Student: What surface of the target does this nanobody cover?

Tutor: A largely helical face of PilW, a bacterial type IV pilus biogenesis and stability protein, along with some adjoining loops. All structures and binding outcomes here are computed predictions, not measurements.

Student: The target sequence is: MNHFSLWMAGALLLTLAGCAQQGAVEKASPESRSDRQVNVQARIHTELGAGYFSRGQYAIALQELNIARAADPGYAPAYSVLGLVHAELREDRQAEESFRRAIDLSPNYSEAHNNYGLFLCQRGRAAESLARFEAALSNPLYATPETALANAGVCAMEKGDMAAAEVYFIRALKRAPRQPTALLGMAEFNYRKGHWLASRAQLRQLGEAAELGAQALWLGVRAERRLGDREAEASYGAQLRRRFPEAIQTQWLITGQYDQSGSLL

The starting nanobody, numbered sequentially along its chain, is: DVQLVESGGGVVQPGGSLRLSCVASGYTSSILAIGWYRQAPGKEREKVAHILRSGSTLYADSAKGRFTISRDESKNTVYLQMNSLRPEDTAAYYCRAMLWDLSLSYWGQGTLVTVSS

Predicted starting complex, target first:
Amino acid sequence: MNHFSLWMAGALLLTLAGCAQQGAVEKASPESRSDRQVNVQARIHTELGAGYFSRGQYAIALQELNIARAADPGYAPAYSVLGLVHAELREDRQAEESFRRAIDLSPNYSEAHNNYGLFLCQRGRAAESLARFEAALSNPLYATPETALANAGVCAMEKGDMAAAEVYFIRALKRAPRQPTALLGMAEFNYRKGHWLASRAQLRQLGEAAELGAQALWLGVRAERRLGDREAEASYGAQLRRRFPEAIQTQWLITGQYDQSGSLL
Amino acid sequence: DVQLVESGGGVVQPGGSLRLSCVASGYTSSILAIGWYRQAPGKEREKVAHILRSGSTLYADSAKGRFTISRDESKNTVYLQMNSLRPEDTAAYYCRAMLWDLSLSYWGQGTLVTVSS
Repeated sequence: MNHFSLWMAGALLLTLAGCAQQGAVEKASPESRSDRQVNVQARIHTELGAGYFSRGQYAIALQELNIARAADPGYAPAYSVLGLVHAELREDRQAEESFRRAIDLSPNYSEAHNNYGLFLCQRGRAAESLARFEAALSNPLYATPETALANAGVCAMEKGDMAAAEVYFIRALKRAPRQPTALLGMAEFNYRKGHWLASRAQLRQLGEAAELGAQALWLGVRAERRLGDREAEASYGAQLRRRFPEAIQTQWLITGQYDQSGSLL
Repeated sequence: DVQLVESGGGVVQPGGSLRLSCVASGYTSSILAIGWYRQAPGKEREKVAHILRSGSTLYADSAKGRFTISRDESKNTVYLQMNSLRPEDTAAYYCRAMLWDLSLSYWGQGTLVTVSS
């Protein structure tokens, strides 16, 4: 009887130590979800490439990603970022080759599936894009599934599947209530359904979380025009003209083409 | 999700210094970079500095030589040390976390910096 009690006490102590180790699950980066050793130079130069990409410095981003690939041709994150850079430069063949390479190297790489899905959606390949977003979601170690859910919602809506779009947006917002893509997507969804007060409310919520881009300002113009608030409509329009003078949405504003929805992705 | 809380803003005289802090929580291991941005009244939000997961730093031209971005990994905190402050540095300062899904980033609520002569 005493030996059984000592074993139970020992098991409890080990259990508590095990619970402390579960905090390490926060290591959700793409390379930490692989048993492959990470080349430090490939990681550093991939991160620099992504940093320059996020700043719009695409030529420098390519230079950094070429260094990363030279250091480790098997480092999947470099190819995912390379795909994004090529896509922004409208080098579609190289973009798709890069995304496919990332997935070939790491089939469970959710961020690469999401990025590839985004590219496919932006090129009008909606069925293929939705398959990529579902592949991203299939990995339970994906730290930000709300990103793929929001993107899937937009892509479903752009191909006309409003029922699927709503489900995707609701799932995204349940997980991350302030997710910017899902908020904008849901605002556009409500606008298309004629629920312009709901569209206004969601745009206001988005504006509390982030500065509104050209697409969001354009939705604001359209929604306030429908609601008859000429002052709010003019305010969104002035912001759009001032901040985004070369955007297609500004051209639509200037030429009065209020039936143009624009791209959410 | 990722949550960001900025602090350390305030009112200072020209030539003064401030240190801004950004505390990150949630799924912080998915963060690729944390950056500081600023927005003066009536102006566009502009980048100031970024620190990457590797520790590498990137600066806007306006920040070079006066501002230093750094990180304390044990506290999930990113700092912006701002020296030799000028009235032109008056703005709301925002922390931004960029994730490996480069279509997604998270923003803090901001902290106000006022440099008055």

Round 1 changes the binder by Leu58→Ile in CDR2, with Asp101→Ser and Leu102→Glu in CDR3. What happens?

Tutor: The trio is expected to reduce affinity, and no reliable pose emerges. Leu58 lay against target Gly51, Tyr52 and Arg55, Asp101 hydrogen-bonded to target Tyr142 and Thr144, and Leu102 touched target Ala50, Phe53 and Leu84. A charge on that greasy patch may be costly, but no change is isolated.

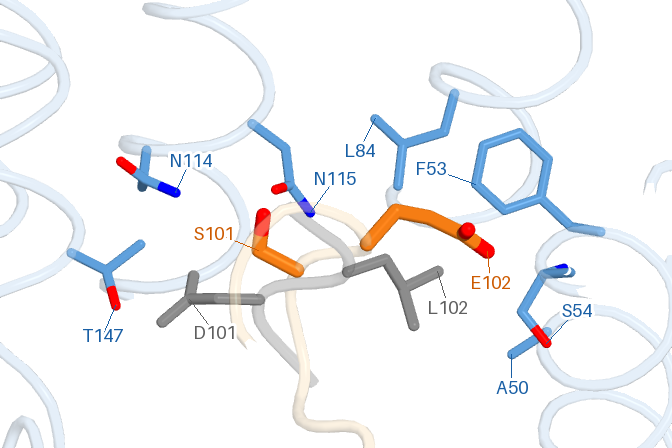
Asp101→Ser and Leu102→Glu overlaid on the earlier pose near target Phe53, Leu84 and Thr147, with old side chains gray, new ones orange and target residues blue. Throughout, dashed lines are the polar contacts of just the one model drawn; a bond that most other predictions lack is treated as absent in the text.

Student: Round 2 pairs Tyr27→Trp in CDR1 with Leu102→Glu?

Tutor: Again the change is expected to reduce affinity, leaving the pose uncertain. Tyr27 rested on target Ala143, where tryptophan needs more room. Both variants so far share Glu102, making it a suspect, though never tested alone.

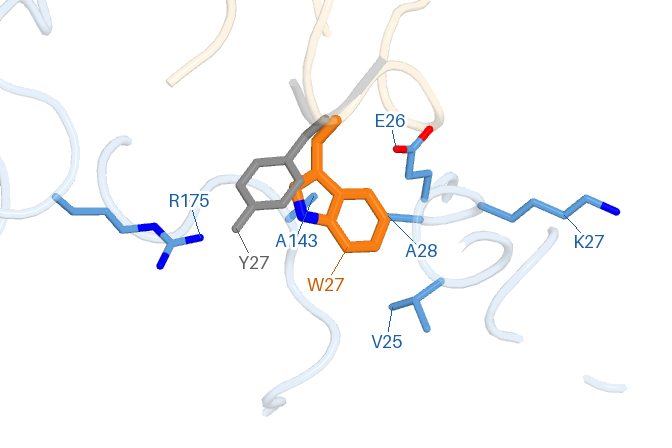
Tyr27→Trp overlaid on the earlier pose near target Ala28 and Ala143.

Student: What about Leu58→Phe in round 3?

Tutor: It is expected to reduce affinity, with no dependable placement. The leucine's niche beside target Gly51, Tyr52 and Arg55 may not accept a rigid ring.

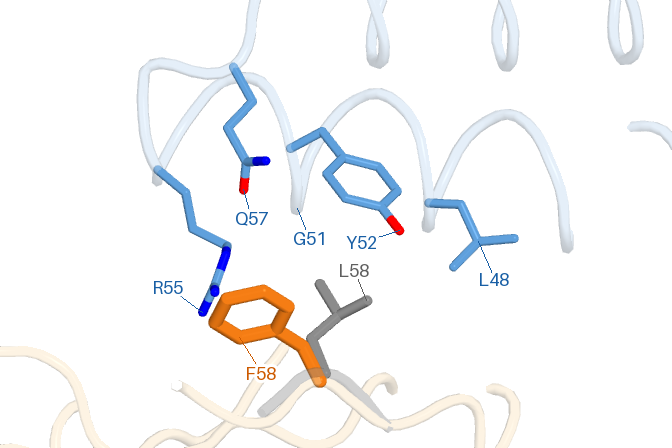
Leu58→Phe overlaid on the earlier pose near target Gly51, Tyr52 and Arg55.

Student: Round 4 brings Met98→Phe and Ser105→Gly, both in CDR3.

Tutor: Together they are expected to enhance affinity, and become the running best. Phe98 touches target Ser54 as methionine did, while Gly105 gives up a faint contact with target Pro180. The binder shifts, and its Lys47 and His50 make new contacts with target Arg55. Either change could be responsible.

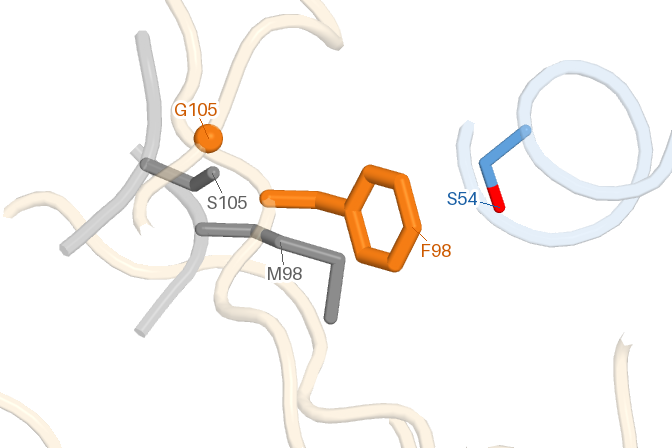
Met98→Phe and Ser105→Gly, with target Ser54.

Student: Round 5 has Ser30→Arg and Ile31→Phe in CDR1, plus Leu52→Ser in CDR2.

Tutor: Expect sharply reduced affinity, with no credible pose. Ser30 grazed target Ala143 and Thr144, Ile31 touched target Trp7, and Leu52 met target Leu48. Added bulk or the loss of that leucine pairing could explain it.

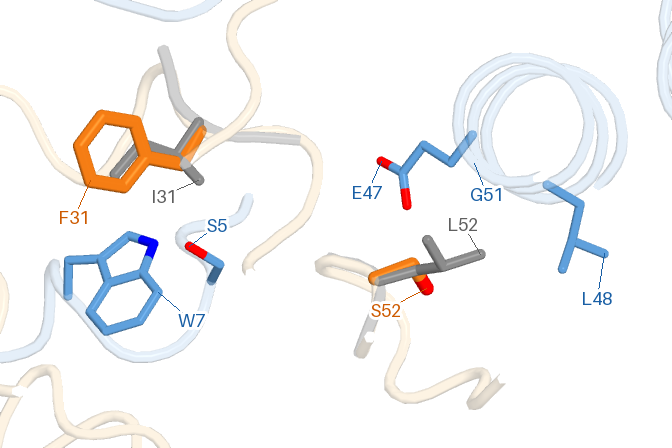
Leu52→Ser and Ile31→Phe overlaid on the earlier pose near target Trp7 and Leu48.

Student: And Ile34→Val in CDR1 with Ser54→Arg in CDR2, in round 6?

Tutor: These are expected to reduce affinity greatly, and the pose is unresolved. Ile34 touched target Trp7, and the backbone of binder Ser54 hydrogen-bonded to target Glu47. Arginine might seem suited to that glutamate, but it may not fit, or the smaller valine may be at fault.

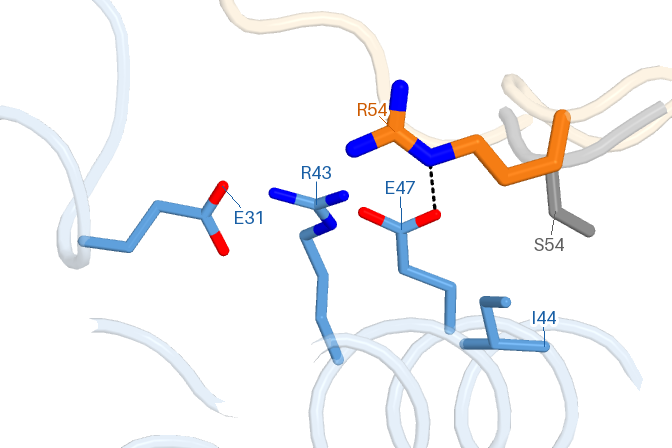
Ser54→Arg near target Glu31, Arg43 and Glu47.

Student: Round 7 is Tyr59→Gln, in CDR2.

Tutor: Predicted affinity falls. The backbone of Tyr59 hydrogen-bonded to target Arg55, which Gln59 only brushes in a shifted pose. Perhaps the ring helps position that backbone.

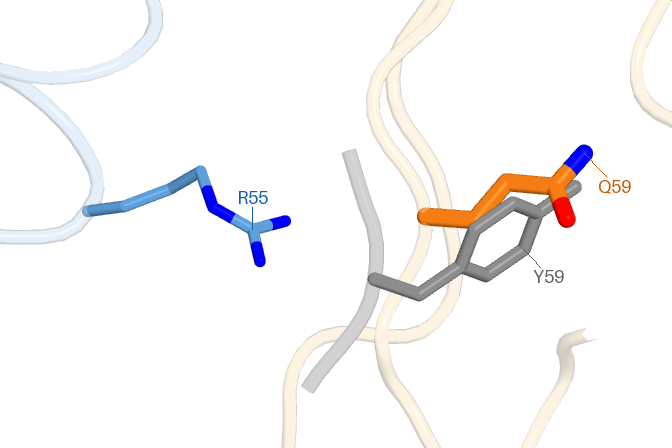
Tyr59→Gln beside target Arg55.

Student: How do Ile31→Leu and Asp101→Arg fare in round 8?

Tutor: They are expected to reduce affinity steeply, and yield no trustworthy pose. Ile31 lay on target Trp7, while Asp101 hydrogen-bonded to target Tyr142, Thr144 and Thr147. Despite target Glu111 nearby, a long cation probably cannot replace a short acceptor among those hydroxyls, although Leu31 may contribute.

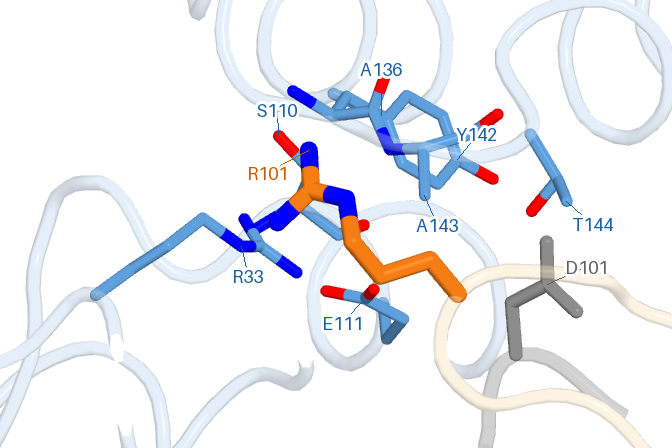
Asp101→Arg overlaid on the earlier pose near target Glu111, Tyr142 and Thr144.

Student: Round 9 tries Leu58→Glu.

Tutor: A large reduction in affinity is expected, without a settled pose. Target Arg55 offers an opposite charge, but leucine packed against it and against target Gly51 and Tyr52. Taken with the phenylalanine result, this suggests that both shape and nonpolar character matter.

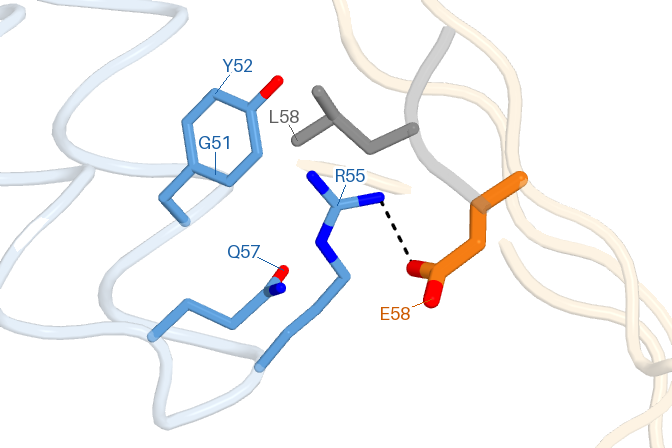
Leu58→Glu near target Tyr52 and Arg55.

Student: What does Ser29→Asp, in CDR1, do in round 10?

Tutor: It is expected to reduce affinity, leaving the placement in doubt. The serine only skimmed target Ala28 and Ser29, so its contacts explain little.

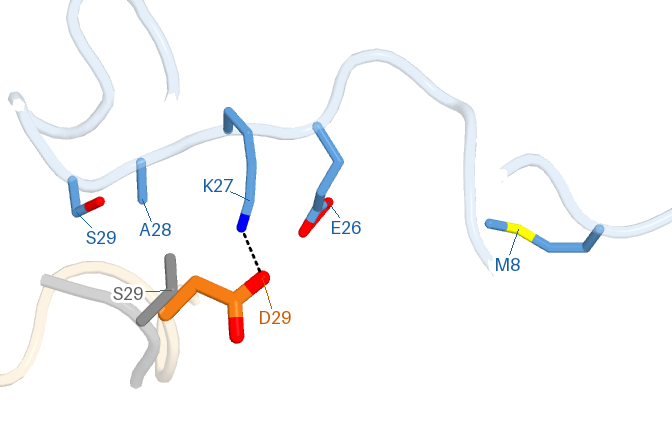
Ser29→Asp near target Glu26, Ala28 and Ser29.

Student: Round 11 combines Ser30→Gly with Ser103→Leu in CDR3.

Tutor: This pair is expected to enhance affinity greatly, giving a new running best. Ser103 had no stable contact, whereas leucine reaches target Phe53 and Leu84. Gly30 loses serine's slight contacts, and as the pose moves, binder Trp100 gains target Val81. Covering the hydrophobic patch is a plausible cause, but the glycine may also help.

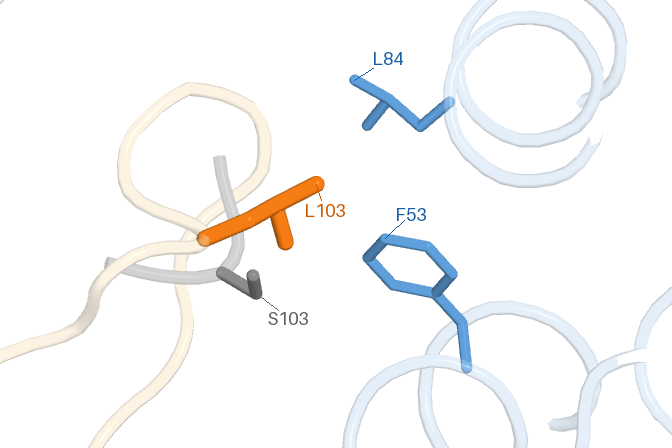
Ser103→Leu with target Phe53 and Leu84.

Student: Round 12 makes Arg53→Asp in CDR2.

Tutor: That is expected to reduce affinity severely. Arginine formed a salt bridge with target Glu47. Aspartate hydrogen-bonds to it through the backbone but puts two negative charges together, and that repulsion probably drives the loss. The pose also shifts, costing binder Tyr27 its contacts with target Ala28 and Ala143.

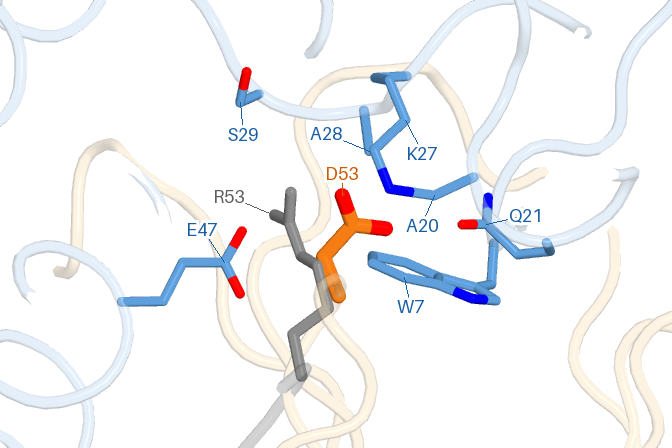
Arg53→Asp with target Lys27, Ser29 and Glu47.

Student: In round 13, Ala33→Gly in CDR1 joins Arg53→Gly and Leu103→Met.

Tutor: The set is expected to enhance affinity and becomes the running best. Position 33 has no lasting contact either way. Gly53 trades the salt bridge for a backbone hydrogen bond to target Glu47, without aspartate's repulsion. Flexible Met103 keeps target Phe53 and Leu84 and adds Ala50. The pose moves too, so the credit cannot be divided.

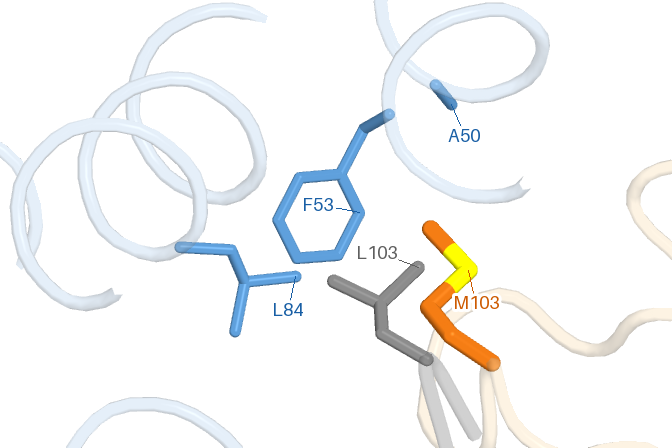
Leu103→Met with target Ala50, Phe53 and Leu84.

Student: Round 14 has Leu32→Phe in CDR1, with Trp100→Phe and Met103→Leu in CDR3.

Tutor: Affinity is expected to be much reduced. Phe32 loses leucine's contact with target Glu47, and Leu103 loses target Ala50. Trp100 spanned target Thr46, Glu47, Val81 and Glu111; the smaller ring keeps only Val81 of these and picks up Ala50. That lost coverage is a likely contributor, though not isolated.

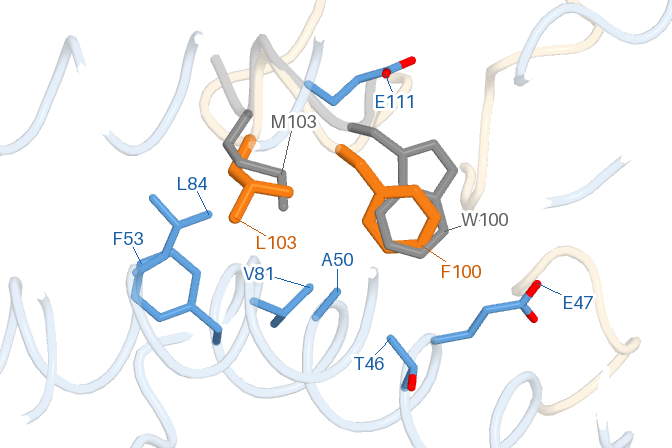
Trp100→Phe and Met103→Leu near target Thr46, Phe53, Val81 and Glu111.

Student: What about Gly53→Arg in round 15?

Tutor: Restoring arginine is expected to enhance affinity, and this becomes the running best. Where glycine offered a backbone hydrogen bond, Arg53 forms salt bridges with target Glu31 and Glu47, and the pose adjusts. This suggests that round 13 gained despite losing the arginine.

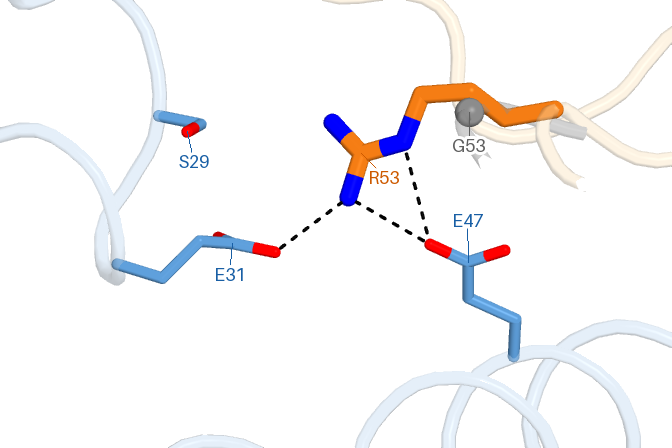
Gly53→Arg with target Ser29, Glu31 and Glu47.

Student: Which design is best overall?

Tutor: The one from round 15, which carries Ser30→Gly, Ala33→Gly, Met98→Phe, Ser103→Met and Ser105→Gly. It has a confidently modelled interface and far higher predicted affinity than the start.

Its sequence is: DVQLVESGGGVVQPGGSLRLSCVASGYTSGILGIGWYRQAPGKEREKVAHILRSGSTLYADSAKGRFTISRDESKNTVYLQMNSLRPEDTAAYYCRAFLWDLMLGYWGQGTLVTVSS

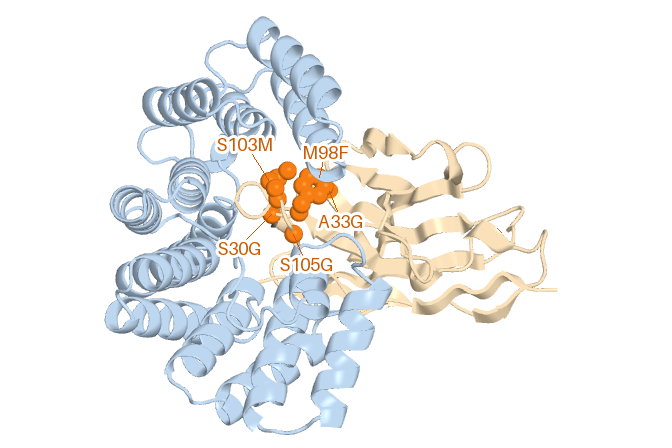
The whole final complex, with the target pale blue, the binder pale orange and side chains that differ from the start as orange spheres.

Student: So what does this target want from a binder?

Tutor: Single changes give the clearest guidance. The predictions favor arginine at binder position 53, facing target Glu31 and Glu47, leucine at 58 against target Tyr52 and Arg55, and tyrosine at 59, whose backbone meets Arg55.

Less certainly, from combined changes, they favor a CDR3 with phenylalanine at 98 near target Ala50 and Ser54, a broad tryptophan at 100 over target Thr46 and Val81, aspartate at 101 bonding to target Tyr142 and Thr144, and a nonpolar side chain at 103 on target Phe53.

They disfavor acidic residues at binder positions 29, 53, 58 and probably 102, and a ring at 58. A nearby opposite charge seems a poor reason to give up good packing or hydrogen bonds.